The target is a PAS domain-containing protein from Caulobacteraceae, and the sequence used here may cover just one domain of it. Its binding site combines an N-terminal helix, a neighbouring stretch of β-sheet and the loops around them.

Target sequence: MLDYLARQYADSDTAVVITDVDFSATGPKILFSNAAAERMTGYAPSEMIGRTPRMLQGAGTTLAARKALARAIRRDDRSTVVIRNYRKNGEPYDCAISVQILRDAAGAPTLALAFEQERPIRAGRRRTFGD

Starting design, a 71-residue minibinder: MITFKEFLKLLEENQPEFKEFLEKGDREAVLKAVKEVFDRNPDIDPENPVEMKLFLPVLSGQAMLIAEETA

In silico complex, binder last:
């Protein structure tokens, strides 16, 4: 399954990150990231695999955004959550994330796929509140 | 709302590994697995072509996983 998904999304224009489903304090762990994710985050796959997606968060990442993402994952509704992330070079960007949970025949979760798209950070002070 | 028949057609036309899996495998088991995936994903928006392009590979993979476990 992971090898199949890796082949399907390797050259996608959309950033894709695949994790296990261990949502404990130490997880989930990244199992795959594609070239679009490397371009977006600045991290090579070898730098991301084995770490958690929280590695992308930082000082500007709000608790509300983190809670919204956790809620979307629990609901398994593929809703899009915008969260402030940070590239390897420290540059902030807003990331729209939608998570798909793969389930076995019994309905148990097996993998989580994050589809990620960068949203423009507004230049200047035209609007001071989020989307 | 996309129908099951439309969903199956999208998988066959746009997912070559799924098409091969259906042709080489137990057709009845594969179709049952596709039905389960369809029923688990009622929020698929057929009017959003970007969403369909992103989700078809993972949905086809989901169907193949289920079919392998129940075949």
């Amino acid at each position: 399954m992971l090898d199949y998904l890796a082949r399907q999304y390797a050259d996608s224009d959309t950033a894709v990150v695949i994790t296990d489903v261990d949502f404990s304090a130490t997880g989930p762990k990244i199992l795959f990231s594609n070239a679009a994710a490397e371009r977006m985050t600045g991290y090579a796959p070898s730098e991301m695999i084995g770490r958690t997606p929280r590695m992308l968060q930082g000082a500007g990442t709000t608790l509300a955004a983190r809670k919204a993402l956790a809620r979307a994952i629990r609901r398994d509704d593929r809703s899009t959550v915008v969260i402030r992330n940070y590239r390897k070079n420290g540059e902030p960007y807003d990331c729209a994330i939608s998570v798909q949970i793969l389930r076995d025949a019994a309905g148990a979760p097996t993998l989580a796929l994050a589809f990620e798209q960068e949203r423009p950070i507004r230049a200047g002070r035209r609007r001071t509140f989020g989307d | 709302m996309i129908t099951f028949k439309e969903f199956l057609k999208l998988l066959e036309e746009n997912q070559p590994e799924f098409k091969e899996f259906l042709e080489k495998g137990d057709r009845e088991a594969v179709l049952k697995a596709v039905k389960e995936v369809f029923d688990r994903n009622p929020d698929i928006d057929p009017e959003n072509p970007v969403e369909m392009k992103l989700f078809l590979p993972v949905l086809s993979g989901q169907a193949m996983l289920i079919a392998e476990e129940t075949a």

The binder's fourth helix supplied most of the starting interface, lying against target Y4 and Y9 on the helix, L102 and F115 on the sheet, and D104 and A105 in a loop. All structures here were computed, and outcomes reflect predicted interface scores, not measured affinities. Each trial made one replacement in the baseline, the best design up to that point.

## Trial 1: Position 66

Replacing I with E at position 66 was predicted to weaken binding. The isoleucine, in the fourth helix, rested against target A105, and so did the glutamate. Elsewhere, binder V58 lost its contact with target L5 and its backbone hydrogen bond to Y9, while binder Q62 stopped packing against target R103. A negative charge may be a poor fit so near the target's acidic D104.

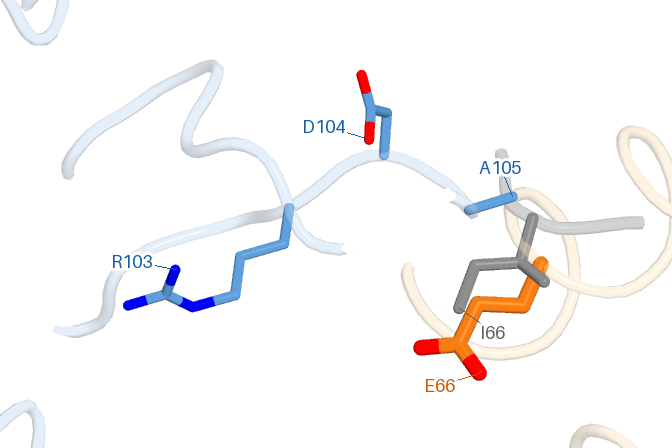
I to E at position 66 beside target R103, D104 and A105, with the old side chain gray, the new one orange and target residues blue. Here and below, any dashes link polar atoms that lie close in one sampled model; some don't hold up in repeat predictions, and the text doesn't count them.

## Trial 2: Position 41

N to Y at position 41 left predicted affinity about the same. This loop residue traded a hydrogen bond to target R78 for one to the backbone of I101, and binder E51 gained a salt bridge to R78. Binder V58 lost the same contacts as in trial 1, suggesting that those losses alone did not explain the earlier decline.

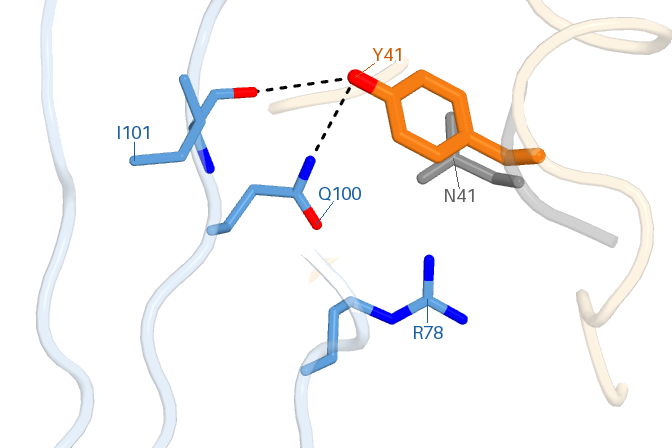
N to Y at position 41, with target R78, Q100 and I101.

## Trial 3: Position 54

L to T at position 54, in the fourth helix, was predicted to be tolerated. Leucine touched target T14 and F115 and hydrogen-bonded to Y9 through its backbone. The smaller threonine gave up only T14, and its methyl group may have preserved enough nonpolar surface against the F115 ring.

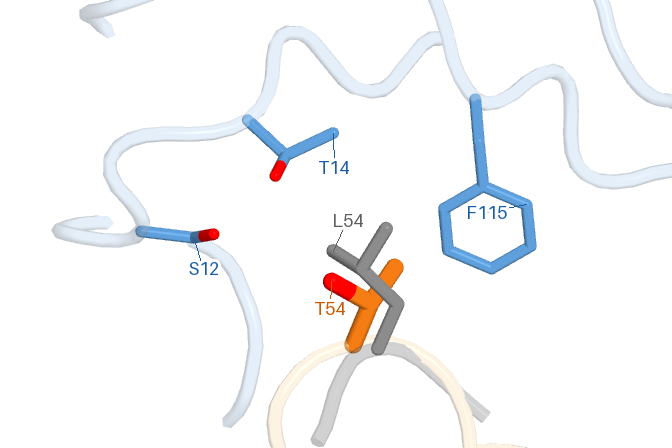
L to T at position 54, near target S12, T14 and F115.

## Trial 4: Position 69

The predicted effect of E to V at position 69 was strongly negative. Near the end of the fourth helix, glutamate had lain against target D104 and A105 and hydrogen-bonded to the A105 backbone, despite sharing D104's charge. The valine variant could not be placed reliably on the target, so its contacts are unknown. The missing hydrogen bond could have mattered, as could the reluctance of β-branched valine to form a helix.

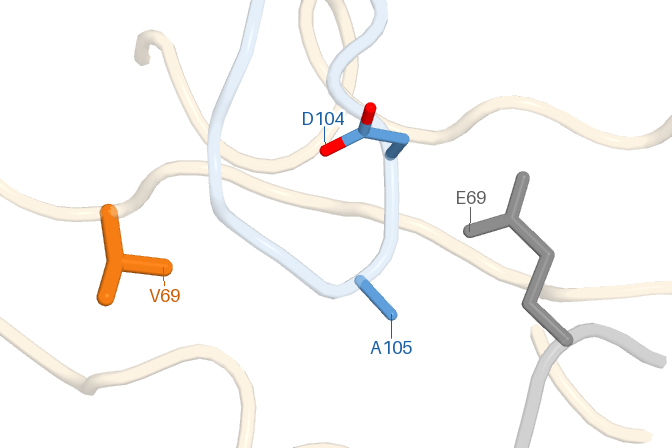
E to V at position 69, with the variant superimposed on the earlier design's pose beside target D104 and A105.

## Trial 5: Position 61

G to L at position 61 scored level with the baseline. Glycine, in the fourth helix, only grazed target M1 and Y4, whereas leucine packed against both and reached L5 and L102. Binder F55 also met target Q100. However, binder P57 and V58 lost their backbone hydrogen bonds to target Y4 and Y9, and V58 left L5, so gains and losses may have cancelled.

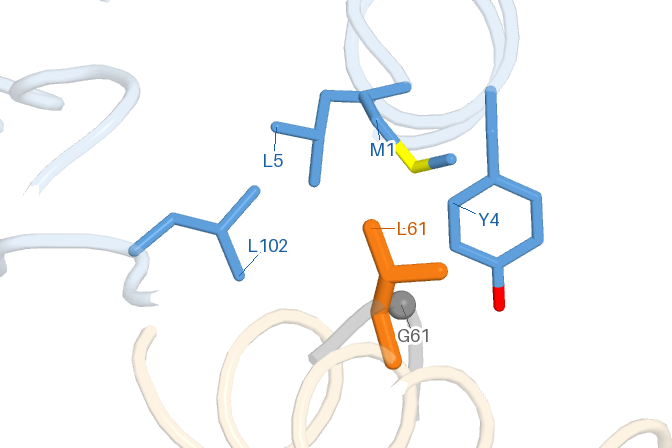
G to L at position 61, among target M1, Y4, L5 and L102.

## Trial 6: Position 36

The predicted effect of E to Y at position 36 was neutral. This third-helix residue went from brushing target A105 to brushing G107, and was probably too peripheral for its charge or size to count. The E51 salt bridge and V58 losses of trial 2 recurred in the binder.

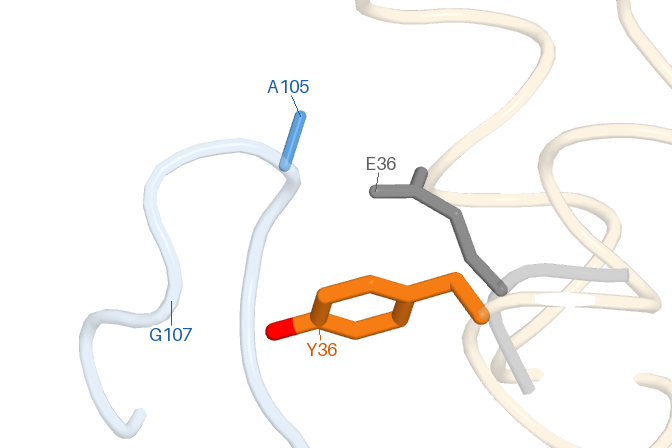
E to Y at position 36, with target A105 and G107.

## Trial 7: Position 54

With L to D at position 54, predicted affinity was lower. No dependable bound arrangement emerged to compare with leucine's contacts at target Y9, T14 and F115. Since threonine had been tolerated, smaller size alone is an unlikely cause. More plausibly, it is costly to strip water from a charged carboxylate and set it against F115.

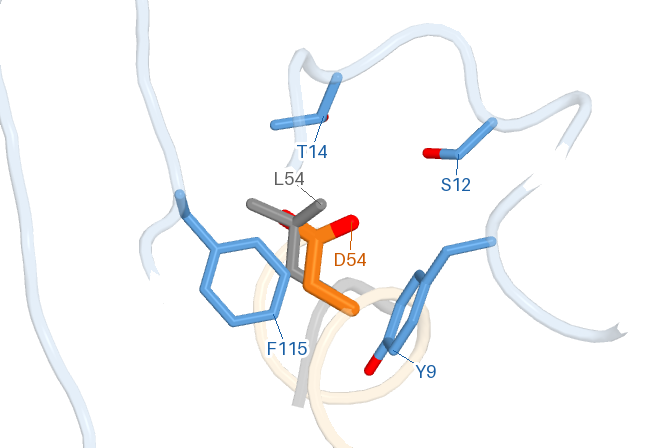
L to D at position 54, with target Y9, S12, T14 and F115.

## Trial 8: Position 40

R to M at position 40 made little difference to the score. Arginine, in the third helix, skimmed target R103, D104 and G107, while methionine found no lasting partner. Binder N41 lost its hydrogen bond to target R78, and binder V58 again lost its links to L5 and Y9. None of these appeared essential in this baseline.

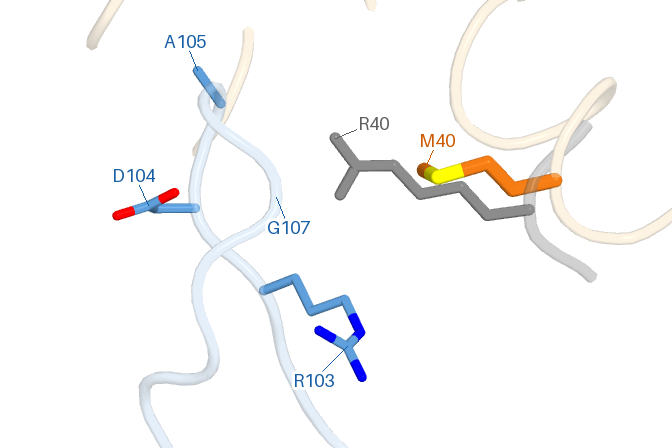
R to M at position 40, near target R103, D104, A105 and G107.

## Trial 9: Position 17

Shortening E to D at position 17 was predicted to be tolerated. From the second helix, glutamate had packed against target Y4, formed a salt bridge with R7 and hydrogen-bonded to Q8. Aspartate kept only the Y4 contact. Those polar links may have been worth little in competition with water, or a new salt bridge from binder E51 to target R78 may have compensated.

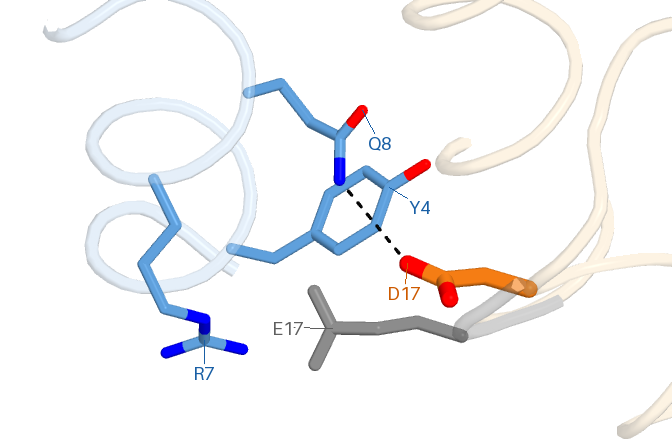
E to D at position 17, beside target Y4, R7 and Q8.

## Trial 10: Position 69

Predicted affinity held steady with E to L at position 69. Leucine stayed against target D104, without the charge repulsion, but lost the packing and hydrogen bond at A105. Binder L65 gained contact with target R103 and T110, and binder Q15 hydrogen-bonded to target Y4. The A105 bond thus looked dispensable, which points toward shape as valine's problem.

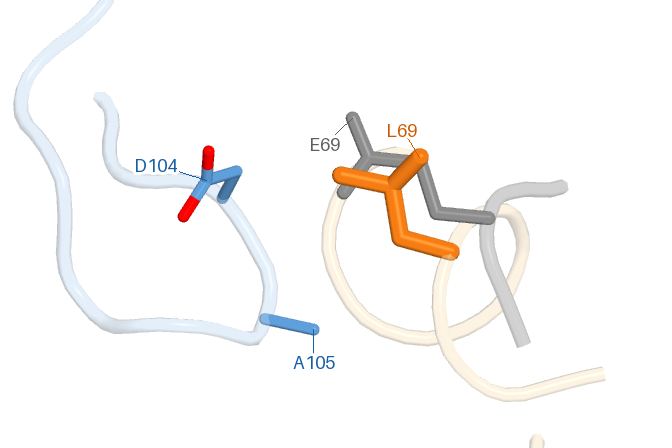
E to L at position 69, next to target D104 and A105.

## Trial 11: Position 69

E to M at position 69 was neither superior nor inferior by the score. Methionine retained only a glancing touch on target A105 in place of glutamate's closer contacts, and binder Q15 again bonded to target Y4. Glutamate, leucine and methionine all sit comfortably in helices, so helix preference may matter more here than any particular contact.

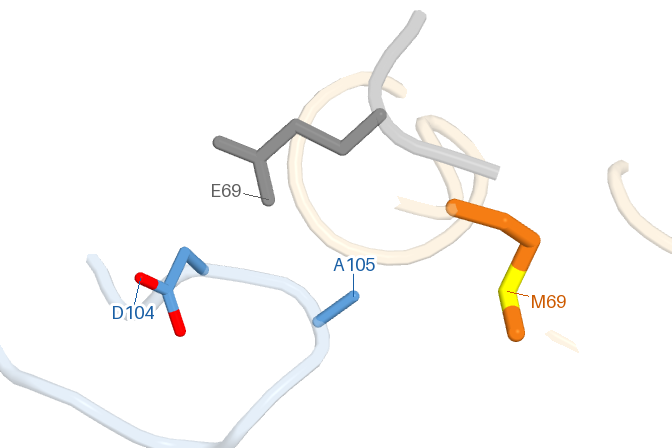
E to M at position 69, with target D104 and A105.

## Trial 12: Position 61

Changing G to S at position 61 had no appreciable predicted effect. Serine firmed up glycine's faint contacts with target M1 and Y4, while binder Q15 bonded to Y4 and binder L65 reached target L102. As with leucine, binder P57 and V58 lost their backbone hydrogen bonds. A side chain here may nudge the helix enough to offset what it adds.

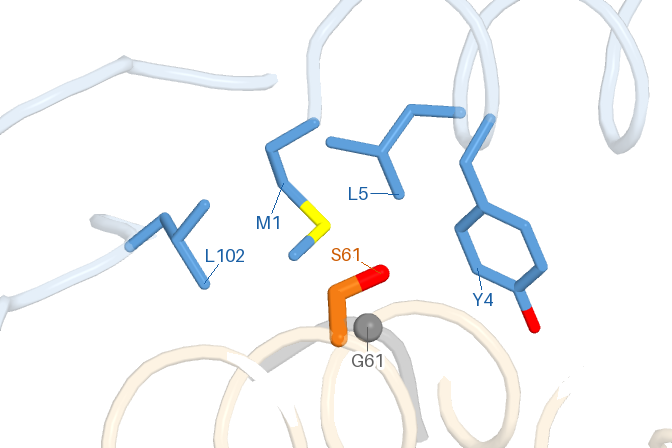
G to S at position 61, among target M1, Y4, L5 and L102.

## Trial 13: Position 60

S to F at position 60 left the score essentially unchanged. In the fourth helix, serine's hydrogen bond to target Y4 gave way to packing against the same residue. Binder Q15 gained a bond to Y4, while binder E17 lost contact with it. Tyrosine accepts both polar and nonpolar partners, which may explain the even trade. The starting design was still the baseline.

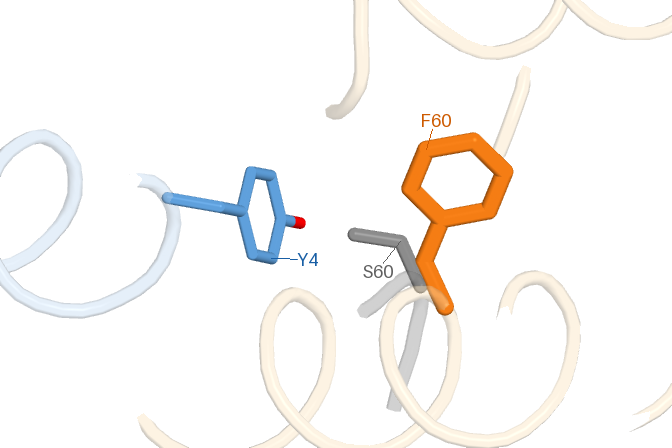
S to F at position 60, beside target Y4.

## Trial 14: Position 15

Q to E at position 15 was predicted to strengthen binding, and it entered the baseline. Both versions of this loop residue made only marginal contact with target Y4 and Q8. Elsewhere, binder E51 paired with target R78 and binder F55 met target Q100, while binder V58 lost its L5 and Y9 links. Each shift had also appeared in neutral trials, so the contacts do not explain the gain.

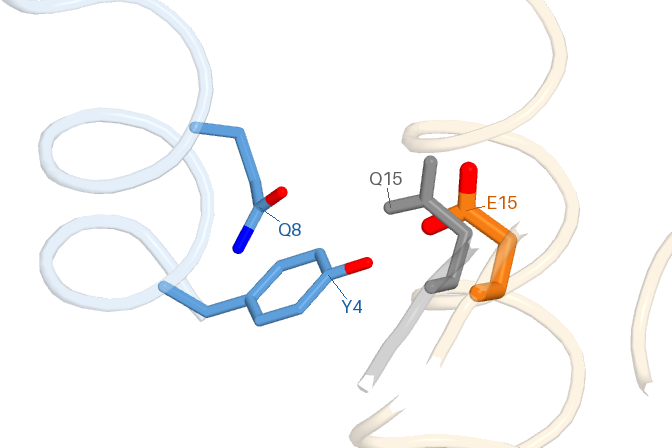
Q to E at position 15, near target Y4 and Q8.

## Trial 15: Position 37

With V to Q at position 37, predicted affinity was much higher, and the replacement was kept alongside E15. Valine, in the third helix, had no consistent contact with the target. Glutamine hydrogen-bonded to target Q100 and the backbone of I101. Its longer side chain ends in an amide that can donate and accept hydrogen bonds, which probably let it fasten this helix to the target's strand.

Other contacts shifted too. Binder R40 exchanged hydrogen bonds to the backbone of target D104 and A105 for a salt bridge with D76, and binder F55 left target R78. Target Y4 gained a hydrogen bond from binder E15 and packing from binder F21. This wider rearrangement may have contributed.

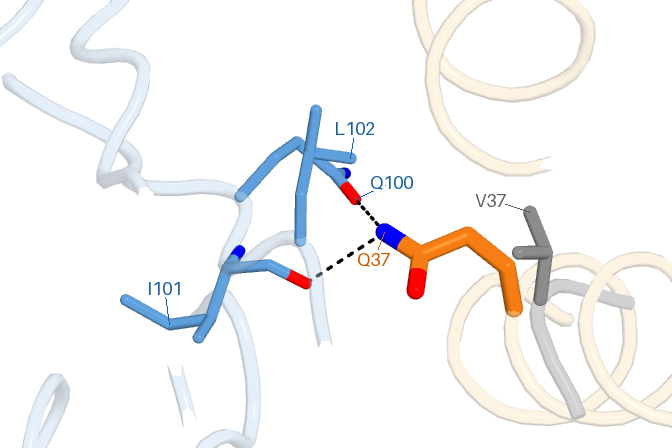
V to Q at position 37, with the old binder superimposed on the new pose beside target Q100, I101 and L102.

## Trial 16: Position 7

F to M at position 7 was superior by the score and joined the baseline. Neither residue, in the first helix, made sustained contact with the target, and the interface contacts offer no explanation. Flexible methionine might suit the binder's own packing, but that is conjecture.

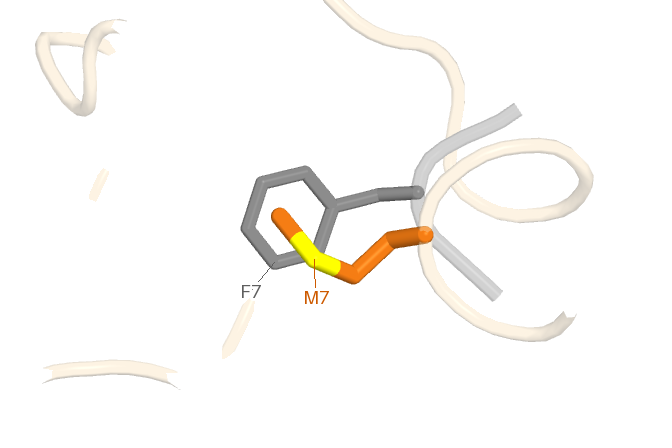
F to M at position 7, with no target residue near enough to draw.

## Trial 17: Position 68

E to K at position 68 had a neutral predicted effect and was not kept. Both side chains, late in the fourth helix, scarcely reached target M1. Indifference to a charge reversal suggests a position facing mostly solvent.

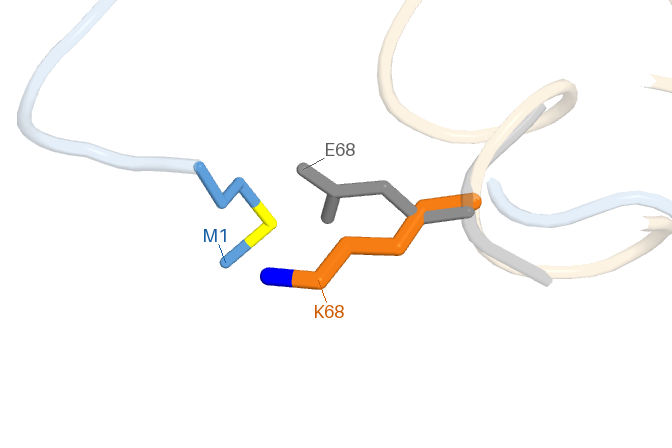
E to K at position 68, near target M1.

## The final design

The best design came from trial 16 and was far superior to the start by the score, with a confidently predicted interface. It carried Q to E at position 15, V to Q at position 37 and F to M at position 7.

Final sequence: MITFKEMLKLLEENEPEFKEFLEKGDREAVLKAVKEQFDRNPDIDPENPVEMKLFLPVLSGQAMLIAEETA

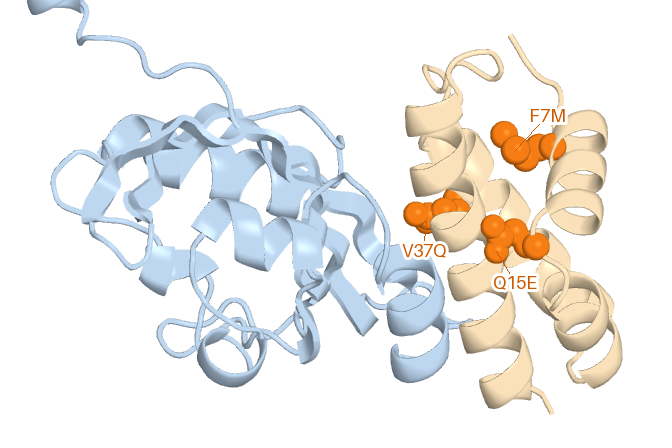
The whole final complex, with the target pale blue, the binder pale orange and side chains that differ from the start as orange spheres.

## What this target wants

The predictions favor a largely nonpolar helix face across the target's helix and sheet. In the final model, binder L54, P57 and V58 covered the patch around target Y9 and F115, while binder M64, L65 and I66 stretched from target M1 to the D104–A105 loop. Target Y4 was surrounded by binder E15, E17, F21, S60 and M64, a mix of hydrogen-bonding and packing partners.

Beside that face, the predictions favor amide side chains that reach the target's strand backbone. Binder Q62 bonded to target R103, and binder Q37, which brought the largest gain, bonded to target I101 as well as Q100. Glutamate at binder position 15 and methionine at 7 were also preferred, for less clear reasons.

On the binder, position 54 appears to need an uncharged side chain with some nonpolar surface, position 66 did better with isoleucine than glutamate, and position 69 accepted helix-friendly residues. The replacements to avoid are aspartate at 54, glutamate at 66 and especially valine at 69. Extra bulk at 60 or 61 added packing without raising predicted affinity.